# Antibody Fv designs against a molybdopterin synthase sulfur carrier subunit

Target, from Alphaproteobacteria: MARVMFFGRLRDIAQCSERPVPFDGALSLDAFRRLVASGDDDLARALQAESTRVAVNATIAPRSVDLVIHPGDEVAFMPPFSGG

Starting Fv: VH: QVQLVQSGAEVKKPGASVKVSCKASGYTFTDYYIHWVRQAPGQGLEWMGTINPEDGKTNYAQKFQGRVSMTRDTSTSTVYMELSSLRYEDTAVYYCARAGIDDDSDDPDYGAYYMYYWGQGTLVTVSS VL: QSVLTQPASVSGSPGQSITISCTGTSSDGVLGILVSWYQQHPGKAPKLMIYELNKRPSGVSSRFSGSKSGNTASLTISGLQAEDEADYYCFSVDFNDNMVFGGGTKLTVL

Backbone model:
């Protein structure tokens, strides 16, 4: 199971700051986004937006790298820095 | 090459306001956020807020909401921090810092949080 | 009200490795992203030593490294040198995008 965190306005969309996400094996980042947002179209759209960044174990994932998420990972979704 | 040059030291009375300037050079001014961080004598660093020089949008620490105003002038590549209703505990060195690390391989989206280039600091003393 | 807690001081001898801790609370999100460390010599502006948990800006010695375990981030300085004597601050953001510095740690080289 991974620990998923939502920062900034993504908290409002997800209606939580964090949640555990259970899964078996390893998932691509794209598959993981769909799993996290399962059944929530607004969250799915927010997590797939180019402006939403992802950190895995406190390290920001490069945009062009296809990362793999494993059980036990901490995954944070981050909107762009906002002025208020 | 990148420089942030701040205005000189100020002495103010309680209840007054102070406006500190930070002139940037050596890079494209509107491409990078500017943070303001203060440090009281013998104390740690305290983040005050951030301005986006491109559009002037700001994000202030809750502690300073209502007392701080950050502005910029793109024609002079200068940001300003004004702190009003000064108290004795506002005595500090005030720093401006440019966000972002200059590196061709870095993604600028995450750089907004990292304070890489710093001004020399401006001492503001509040005394009666 | 998010807080990053550091020891007030640490000390080491030249050539030793030392570690400075920075502890947050998981409920506010600090140390979940955007972990960085700043060095400050007396009378000088801070200098960014580590960004994004464990990356070094150009010109920062590989003697400096960053890591994290749970709600504690660590700055490790190996091969301690006299010029490493300074104040060190950790930094992160909370779930509400508040930027938080640690209270600072004075490193003394004996």
């Amino acid at each position: 199971m991974a620990r998923v965190m939502f920062f900034g306005r993504l908290r409002d969309i997800a209606q939580c700051s964090e949640r555990p996400v259970p899964f078996d094996g390893a998932l691509s980042l794209d598959a993981f986004r769909r799993l996290v947002a399962s059944g929530d179209d607004d969250l799915a759209r927010a997590l797939q937006a180019e402006s939403t960044r992802v950190a895995v174990n406190a390290t920001i994932a490069p945009r062009s790298v296809d990362l793999v998420i494993h059980p036990g990972d901490e995954v944070a979704f981050m909107p762009p820095f906002s002025g208020g | 090459q990148v420089q942030l040059v701040q205005s000189g030291a100020e002495v103010k009375k309680p209840g007054a306001s102070v406006k500190v300037s930070c002139k940037a050079s050596g890079y494209t001014f509107t491409d990078y956020y500017i943070h303001w961080v203060r440090q009281a004598p013998g104390q740690g660093l305290e983040w005050m807020g951030t301005i986006n020089p491109e559009d002037g949008k700001t994000n202030y620490a809750q502690k300073f909401q209502g007392r701080v105003s950050m502005t910029r002038d793109t024609s002079t590549s200068t940001v300003y921090m004004e702190l009003s209703s000064l108290r004795y505990e506002d005595t500090a060195v005030y720093y401006c810092a440019r966000a972002g690390i200059d590196d061709d391989s870095d993604d600028p989206d995450y750089g907004a949080y990292y304070m890489y280039y710093w001004g020399q600091g401006t001492l503001v003393t509040v005394s009666s | 009200q998010s807080v990053l807690t550091q020891p007030a001081s640490v000390s080491g001898s030249p050539g030793q490795s030392i570690t400075i801790s920075c502890t947050g609370t998981s409920s506010d999100g600090v140390l979940g992203i955007l972990v960085s460390w700043y060095q400050q010599h007396p009378g000088k502006a801070p200098k960014l030593m580590i960004y994004e948990l464990n990356k070094r800006p150009s010109g920062v010695s590989s003697r400096f490294s960053g890591s994290k375990s749970g709600n504690t981030a660590s700055l490790t300085i190996s091969g301690l040198q006299a010029e490493d004597e300074a104040d060190y601050y950790c930094f992160s953001v909370d779930f509400n995008d508040n930027m938080v510095f640690g209270g600072g740690t004075k490193l003394t080289v004996l």

## The site

Numbering is sequential along each chain, not by an antibody scheme. Binder residues are marked VH or VL, and unmarked residues belong to the target.

In the starting model, VL lay across target strands bearing R3, M5, F7 and M78, and reached the helix residue R11. Both chains surrounded F81 in the target's C-terminal tail, while aspartates in CDR-H3 paired with R53 and R63.

All structures were computed, as was every verdict on whether a swap strengthened, weakened or preserved binding. Each design was compared with its parent, the best design up to that point.

## The VL loops and the strand face

Introducing G to P at VL position 29 and L to A at VL position 34 lowered predicted affinity. VL G29 had grazed F7, whereas proline brushed R3 and E18. Alanine lost the leucine's faint contact with I60. The backbone hydrogen bond from VL S26 to R3 disappeared, as did VL E52's packing on I60, and VL K68 came close to the like-charged R3. A stiffer CDR-L1 may have sat less well here.

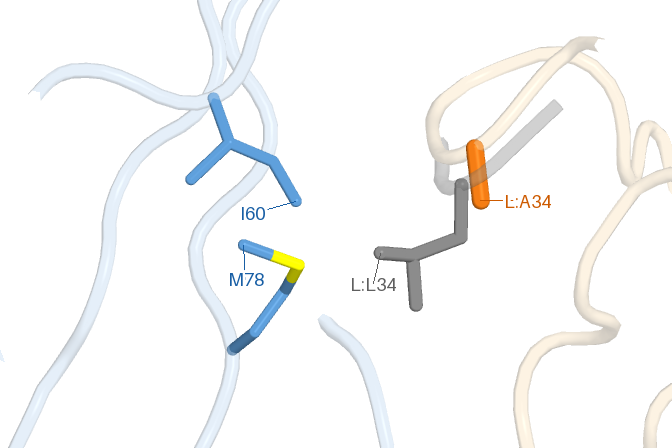
L to A at VL position 34 beside I60 and M78, with the old side chain gray, the new one orange and target residues blue. The close-ups each come from a single predicted structure, whose polar contacts are dashed; only those that persist from model to model count as bonds in the text.

Y to F at VH position 33, with F to I at VL position 95, likely made a much looser binder. VH Y33 had rested on F81. VL F95, in CDR-L3, had packed against M5, F7, R11 and S17 and made a backbone hydrogen bond with G8. The design could not be placed reliably. Isoleucine may be too short to span that patch, though the lost tyrosine hydroxyl could also have mattered.

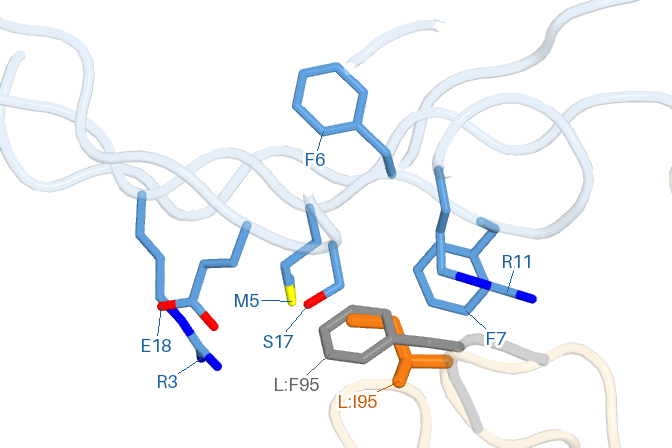
F to I at VL position 95, with M5, F7, R11 and S17.

With T to S at VH position 58 and L to R at VL position 53, predicted binding got worse. Serine only skimmed G83, where threonine had skimmed G84 too. Arginine turned a marginal contact into packing on A58 and a hydrogen bond to the N57 backbone, and VL L34 settled on I60. These gains apparently did not cover the cost, which included the VL S26 bond to R3.

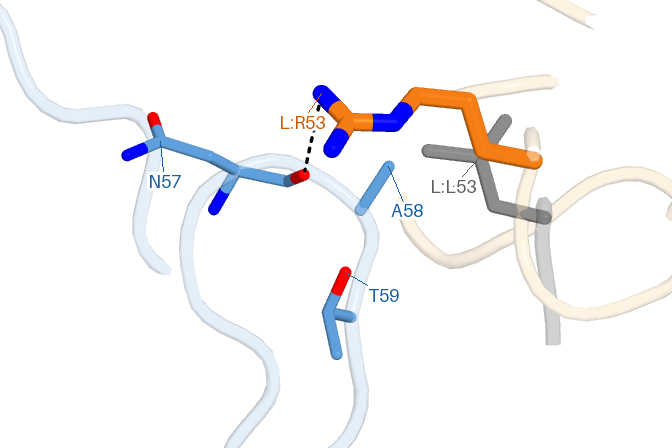
L to R at VL position 53, with N57, A58 and T59.

Modelled binding after G to V at VL position 29 and F to Q at VL position 95 was greatly reduced. No dependable pose emerged. Glutamine offers no broad nonpolar face for M5 and F7, and valine restricts a backbone that glycine had left flexible.

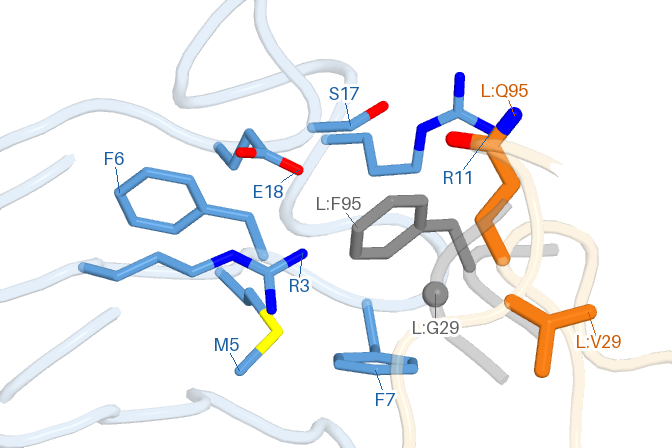
F to Q at VL position 95 and G to V at VL position 29, laid onto the parent's pose near M5, F7 and R11.

Introducing D to G at VH position 109 and F to N at VL position 95 sharply decreased predicted affinity. The swaps removed the carboxylate that paired with R53 and R63 and the ring covering M5 and F7, and the pose became uncertain. Replacing VL F95 was the common thread in the designs that had lost their pose, although it was never tested alone.

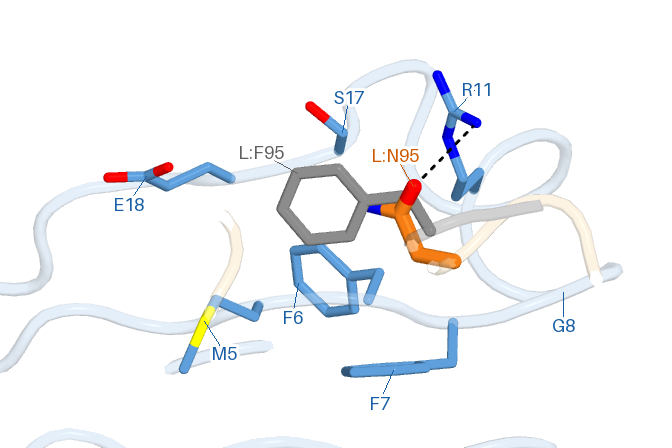
F to N at VL position 95, with M5, F7, G8 and R11.

## The C-terminal tail and CDR-L3

N to W at VH position 59, with N to Y at VL position 96, likely made a tighter binder. VH N59 had made a backbone hydrogen bond with G83. Tryptophan lay along F81, S82 and G83 and bonded to the S82 backbone, which a glycine-rich tail leaves accessible to a flat ring. At VL 96, a hydrogen bond to R11 gave way to tyrosine packing on that arginine. VH Y113 also reached M78, and VL I33 reached A55 and I60. Both swaps were carried into the new parent.

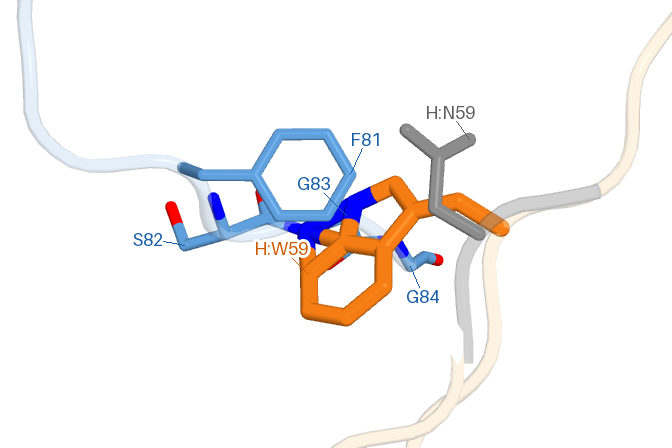
N to W at VH position 59, with F81 through G84.

For I to E at VL position 33 and F to P at VL position 95, predicted binding got worse. The Fv adopted a different pose, with the glutamate against E50 and the proline by R53 and P62. VL I33 had covered F7, A55, I60 and M78, a nonpolar patch ill suited to a charge. Losing both hydrophobic anchors plausibly released the original arrangement.

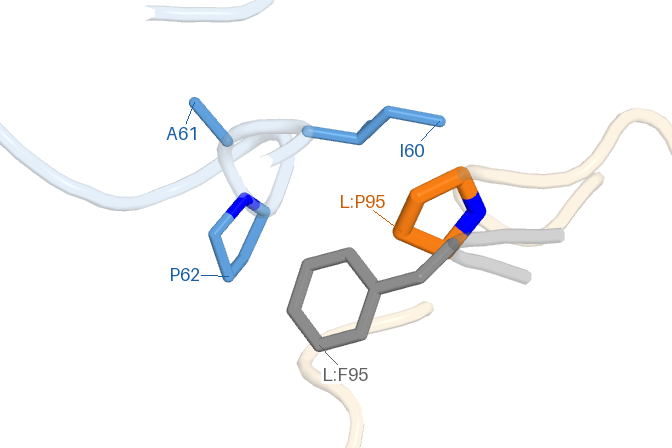
F to P at VL position 95, with the parent laid onto the new pose near I60, A61 and P62.

Computed binding after W to N at VH position 59 and Y to R at VH position 113 was about unchanged. Asparagine packed only on G83, and VL I33 left I60. Arginine kept the tyrosine's packing on M78 and F81 and added a hydrogen bond to the P79 backbone. It may have offset the lost tryptophan, or VL Y96 may have supplied much of the earlier gain. The parent was retained.

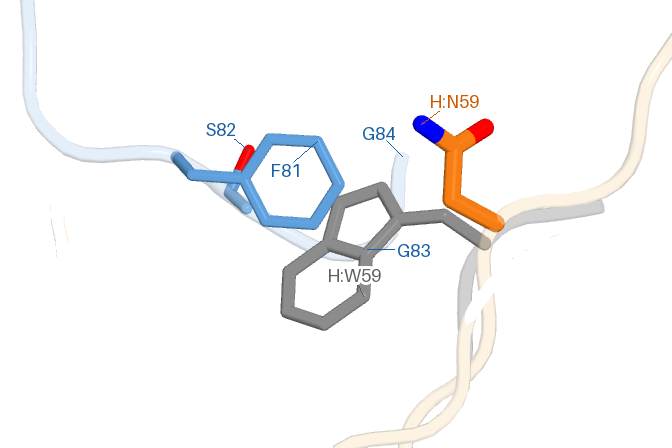
W to N at VH position 59, with F81 through G84.

Introducing W to Y at VH position 59 and Y to I at VH position 113 decreased predicted affinity. The new tyrosine covered S82 and G83 but missed F81 and the S82 hydrogen bond. Isoleucine left M78 and scarcely reached F81. VH A112 also came off F81, and VL I33 off A55 and I60, although VL E52 gained a bond to the I60 backbone. Since arginine had been tolerated at VH 113, reach seemed more important there than aromaticity.

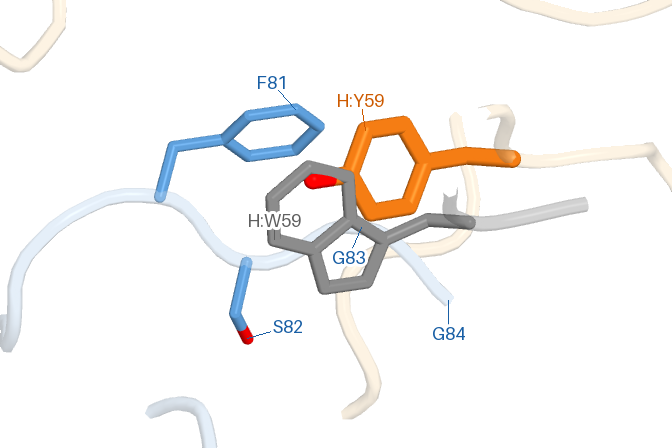
W to Y at VH position 59, with F81 through G84.

## Around A58, I60 and F7

L to Q at VL position 31, with L to W at VL position 53, likely loosened binding greatly. VL L31 had lightly touched A58 and VL L53 had packed on it. The design had no trustworthy pose, so crowding by tryptophan was only one possible cause.

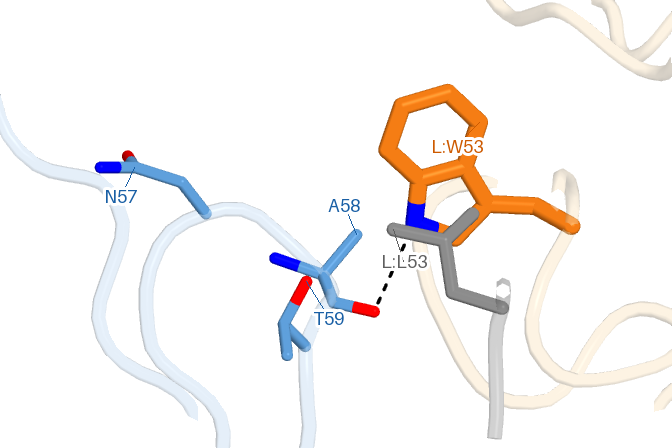
L to W at VL position 53, with N57, A58 and T59.

With S to Y at VL position 26 and E to W at VL position 52, predicted binding got much worse. Tyrosine lost the backbone bond to R3 and found no stable replacement. Tryptophan packed on I60 as glutamate had, but VL I33 left I60 and VH Y113 left M78. VH Y110 gained contacts with P80 and the S51 backbone. The added bulk seemed to disturb existing packing.

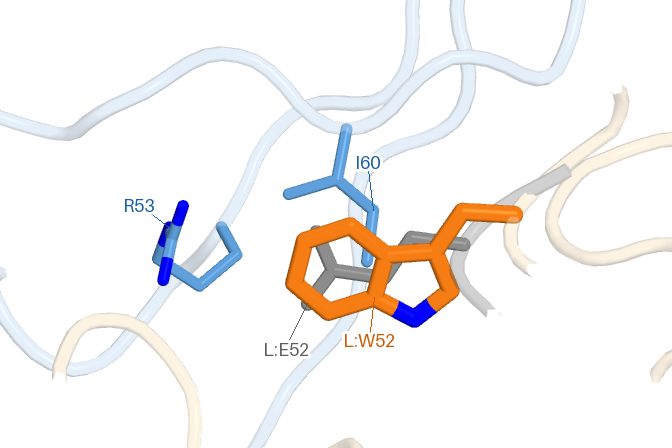
E to W at VL position 52, with R53 and I60.

Modelled binding after L to Q at VL position 31 and V to F at VL position 93 was far weaker. Glutamine traded a slight touch on A58 for a hydrogen bond to R3 and packing on M5. Phenylalanine added F7 to the valine's M78 contact. However, VL S26 lost R3 and VL I33 lost A55 and I60, suggesting that CDR-L1 had shifted.

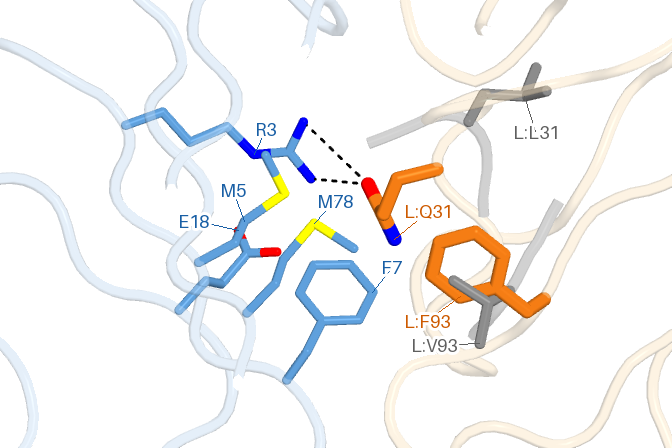
L to Q at VL position 31 and V to F at VL position 93, with R3, M5, F7 and M78.

Introducing T to F at VH position 50 and I to M at VL position 33 lowered predicted affinity. Phenylalanine packed on F81 as threonine had, while VH A112 lost that contact, perhaps through crowding. Methionine kept F7, A55 and M78 but missed I60. A salt bridge gained between VH D107 and R63 was apparently not enough.

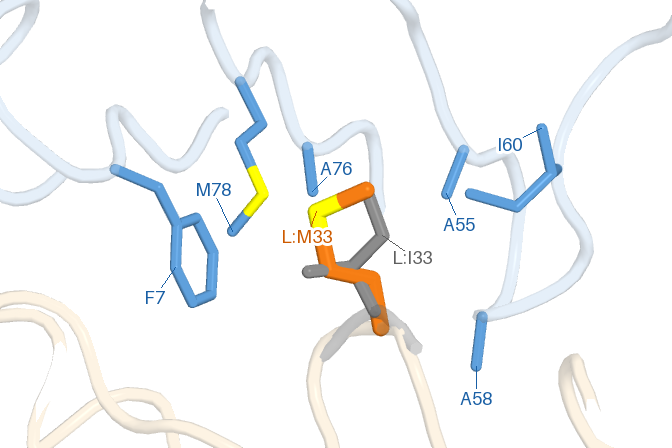
I to M at VL position 33, with F7, A55, I60 and M78.

## CDR-L3 and the surrounding loops

D to K at VL position 94, with D to E at VL position 97, likely made a far looser binder. VL D94 had only brushed F7, and VL D97 had packed on F81. The model settled on no reliable pose. Both flank VL F95 and VL Y96, so the charge reversal or the longer acid may have unsettled that loop.

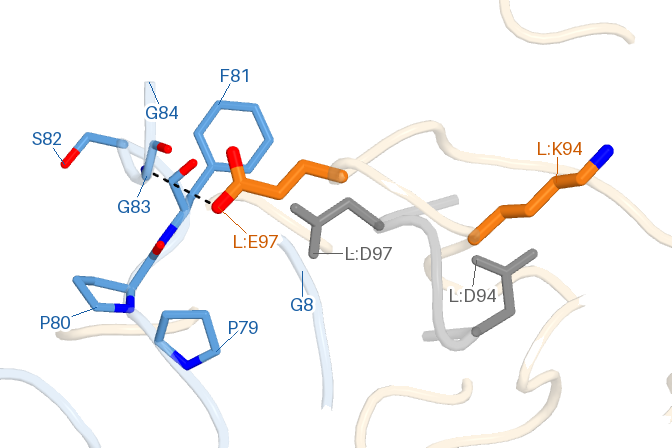
D to E at VL position 97 and D to K at VL position 94, with G8 and P79 through G84.

For N to S at VL position 54 and D to N at VL position 94, predicted binding got worse. Serine lost a faint contact with T59, the new asparagine grazed F7 as aspartate had, and VL I33 slipped off I60. These small changes did not clearly explain the decline.

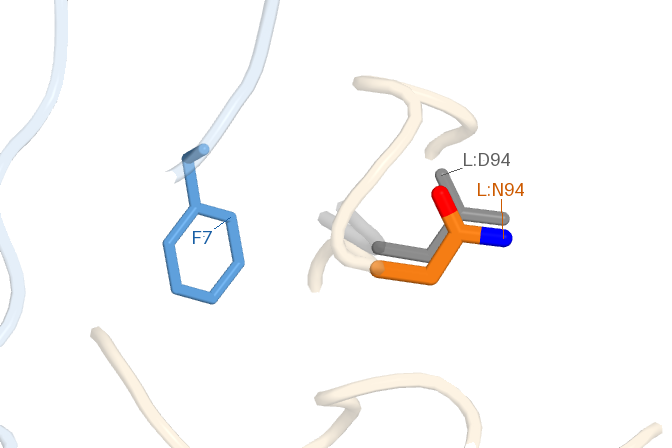
D to N at VL position 94, with F7.

Computed binding after D to N at VH position 109 and E to Y at VL position 52 was greatly reduced. In this parent VH D109 only grazed R53. Asparagine instead packed on P80 and F81 and bonded to the P79 and F81 backbones, while tyrosine stayed on I60. Other contacts formed, including VL L34 on F7, but VL I33 moved off F7 and onto A58, VH Y113 left M78, and VL K68 stopped packing on A58. New hydrogen bonds seemed a poor trade for that packing.

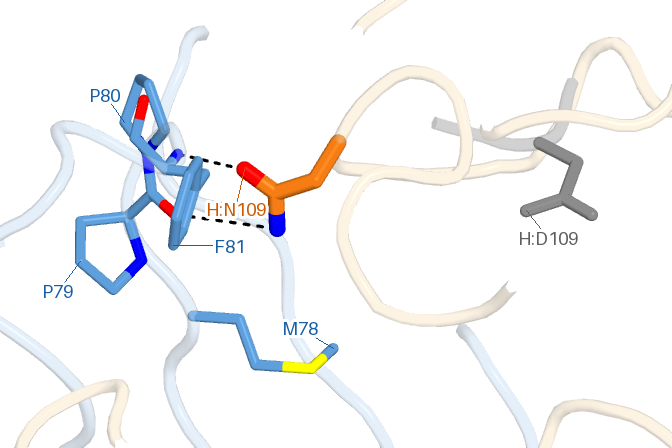
D to N at VH position 109, with the parent laid onto the new pose near M78 through F81.

Introducing S to N at VL position 26 and D to I at VL position 94 strongly decreased predicted affinity. The parent's bond from VL S26 to R3 used the binder's backbone, and VL D94 hardly met F7. With no credible pose to inspect, a role for either side chain in shaping its loop remained conjecture.

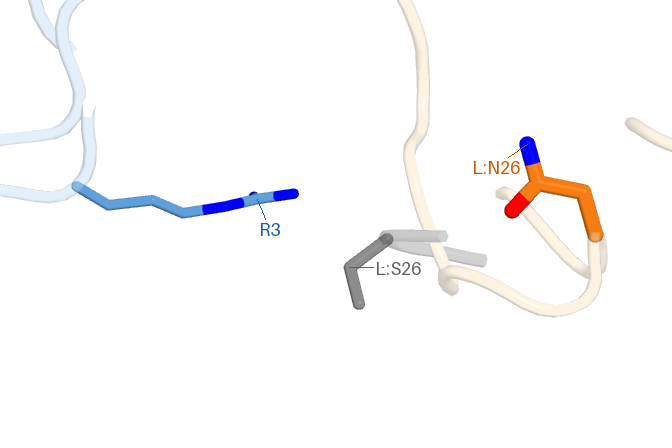
S to N at VL position 26, laid onto the parent's pose beside R3.

Y to W at VH position 33, with D to L at VL position 97, likely made a tighter binder. VH Y33 had packed on F81 and bonded to its backbone. Tryptophan gave up that bond but covered F81, S82 and G83. Leucine packed on F7, G8 and P79, a largely nonpolar spot, where aspartate had contacted F81. VH K57 and VL E52 gained bonds to the S82 and I60 backbones, and VH W59 shifted from S82 toward G84. VH T50 left F81, and VL I33 left A55. Both swaps were kept, their separate contributions unknown.

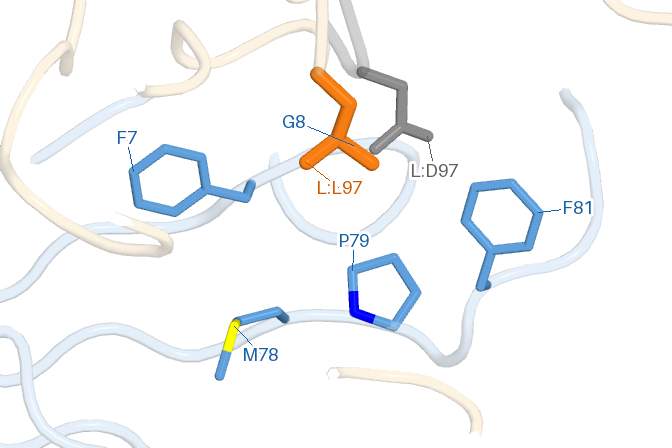
D to L at VL position 97, with F7, G8, P79 and F81.

## The resulting Fv

The best design carried VH W33, VH W59, VL Y96 and VL L97. It had a confidently modelled interface and was predicted to bind far better than the starting Fv.

Its sequence: VH: QVQLVQSGAEVKKPGASVKVSCKASGYTFTDYWIHWVRQAPGQGLEWMGTINPEDGKTWYAQKFQGRVSMTRDTSTSTVYMELSSLRYEDTAVYYCARAGIDDDSDDPDYGAYYMYYWGQGTLVTVSS VL: QSVLTQPASVSGSPGQSITISCTGTSSDGVLGILVSWYQQHPGKAPKLMIYELNKRPSGVSSRFSGSKSGNTASLTISGLQAEDEADYYCFSVDFYLNMVFGGGTKLTVL

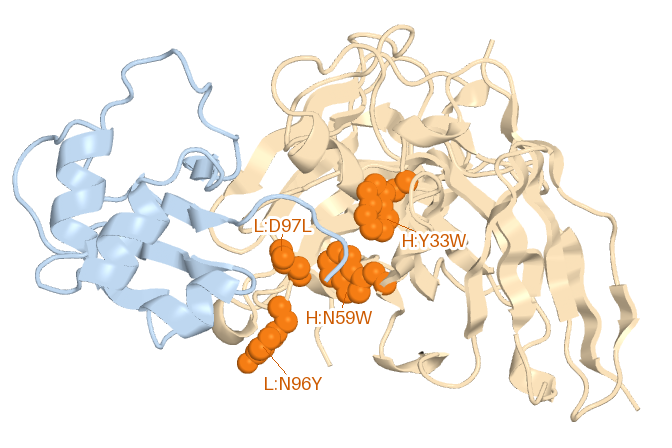
The final complex, with the target pale blue, the binder pale orange and side chains that differ from the start as orange spheres.

## What the target wants

The predictions favored nonpolar cover on the strand face: phenylalanine at VL 95 over M5 and F7, isoleucine at VL 33 on F7 and M78, and leucine at VL 97 between F7 and P79, with tyrosine at VL 96 against R11. Along the tail they favored broad rings at VH 33 and VH 59, and a side chain at VH 113 long enough to reach F81. The polar rim retained VL S26 at R3, VL E52 at I60, and salt bridges from VH D107 to R53 and VL K68 to E74.

They disfavored designs that replaced VL F95 or VL D94, put a charge at VL 33 or an aromatic at VL 52, or gained local contacts while dislodging CDR-L1. Because swaps came in pairs, these preferences are inferences from combinations.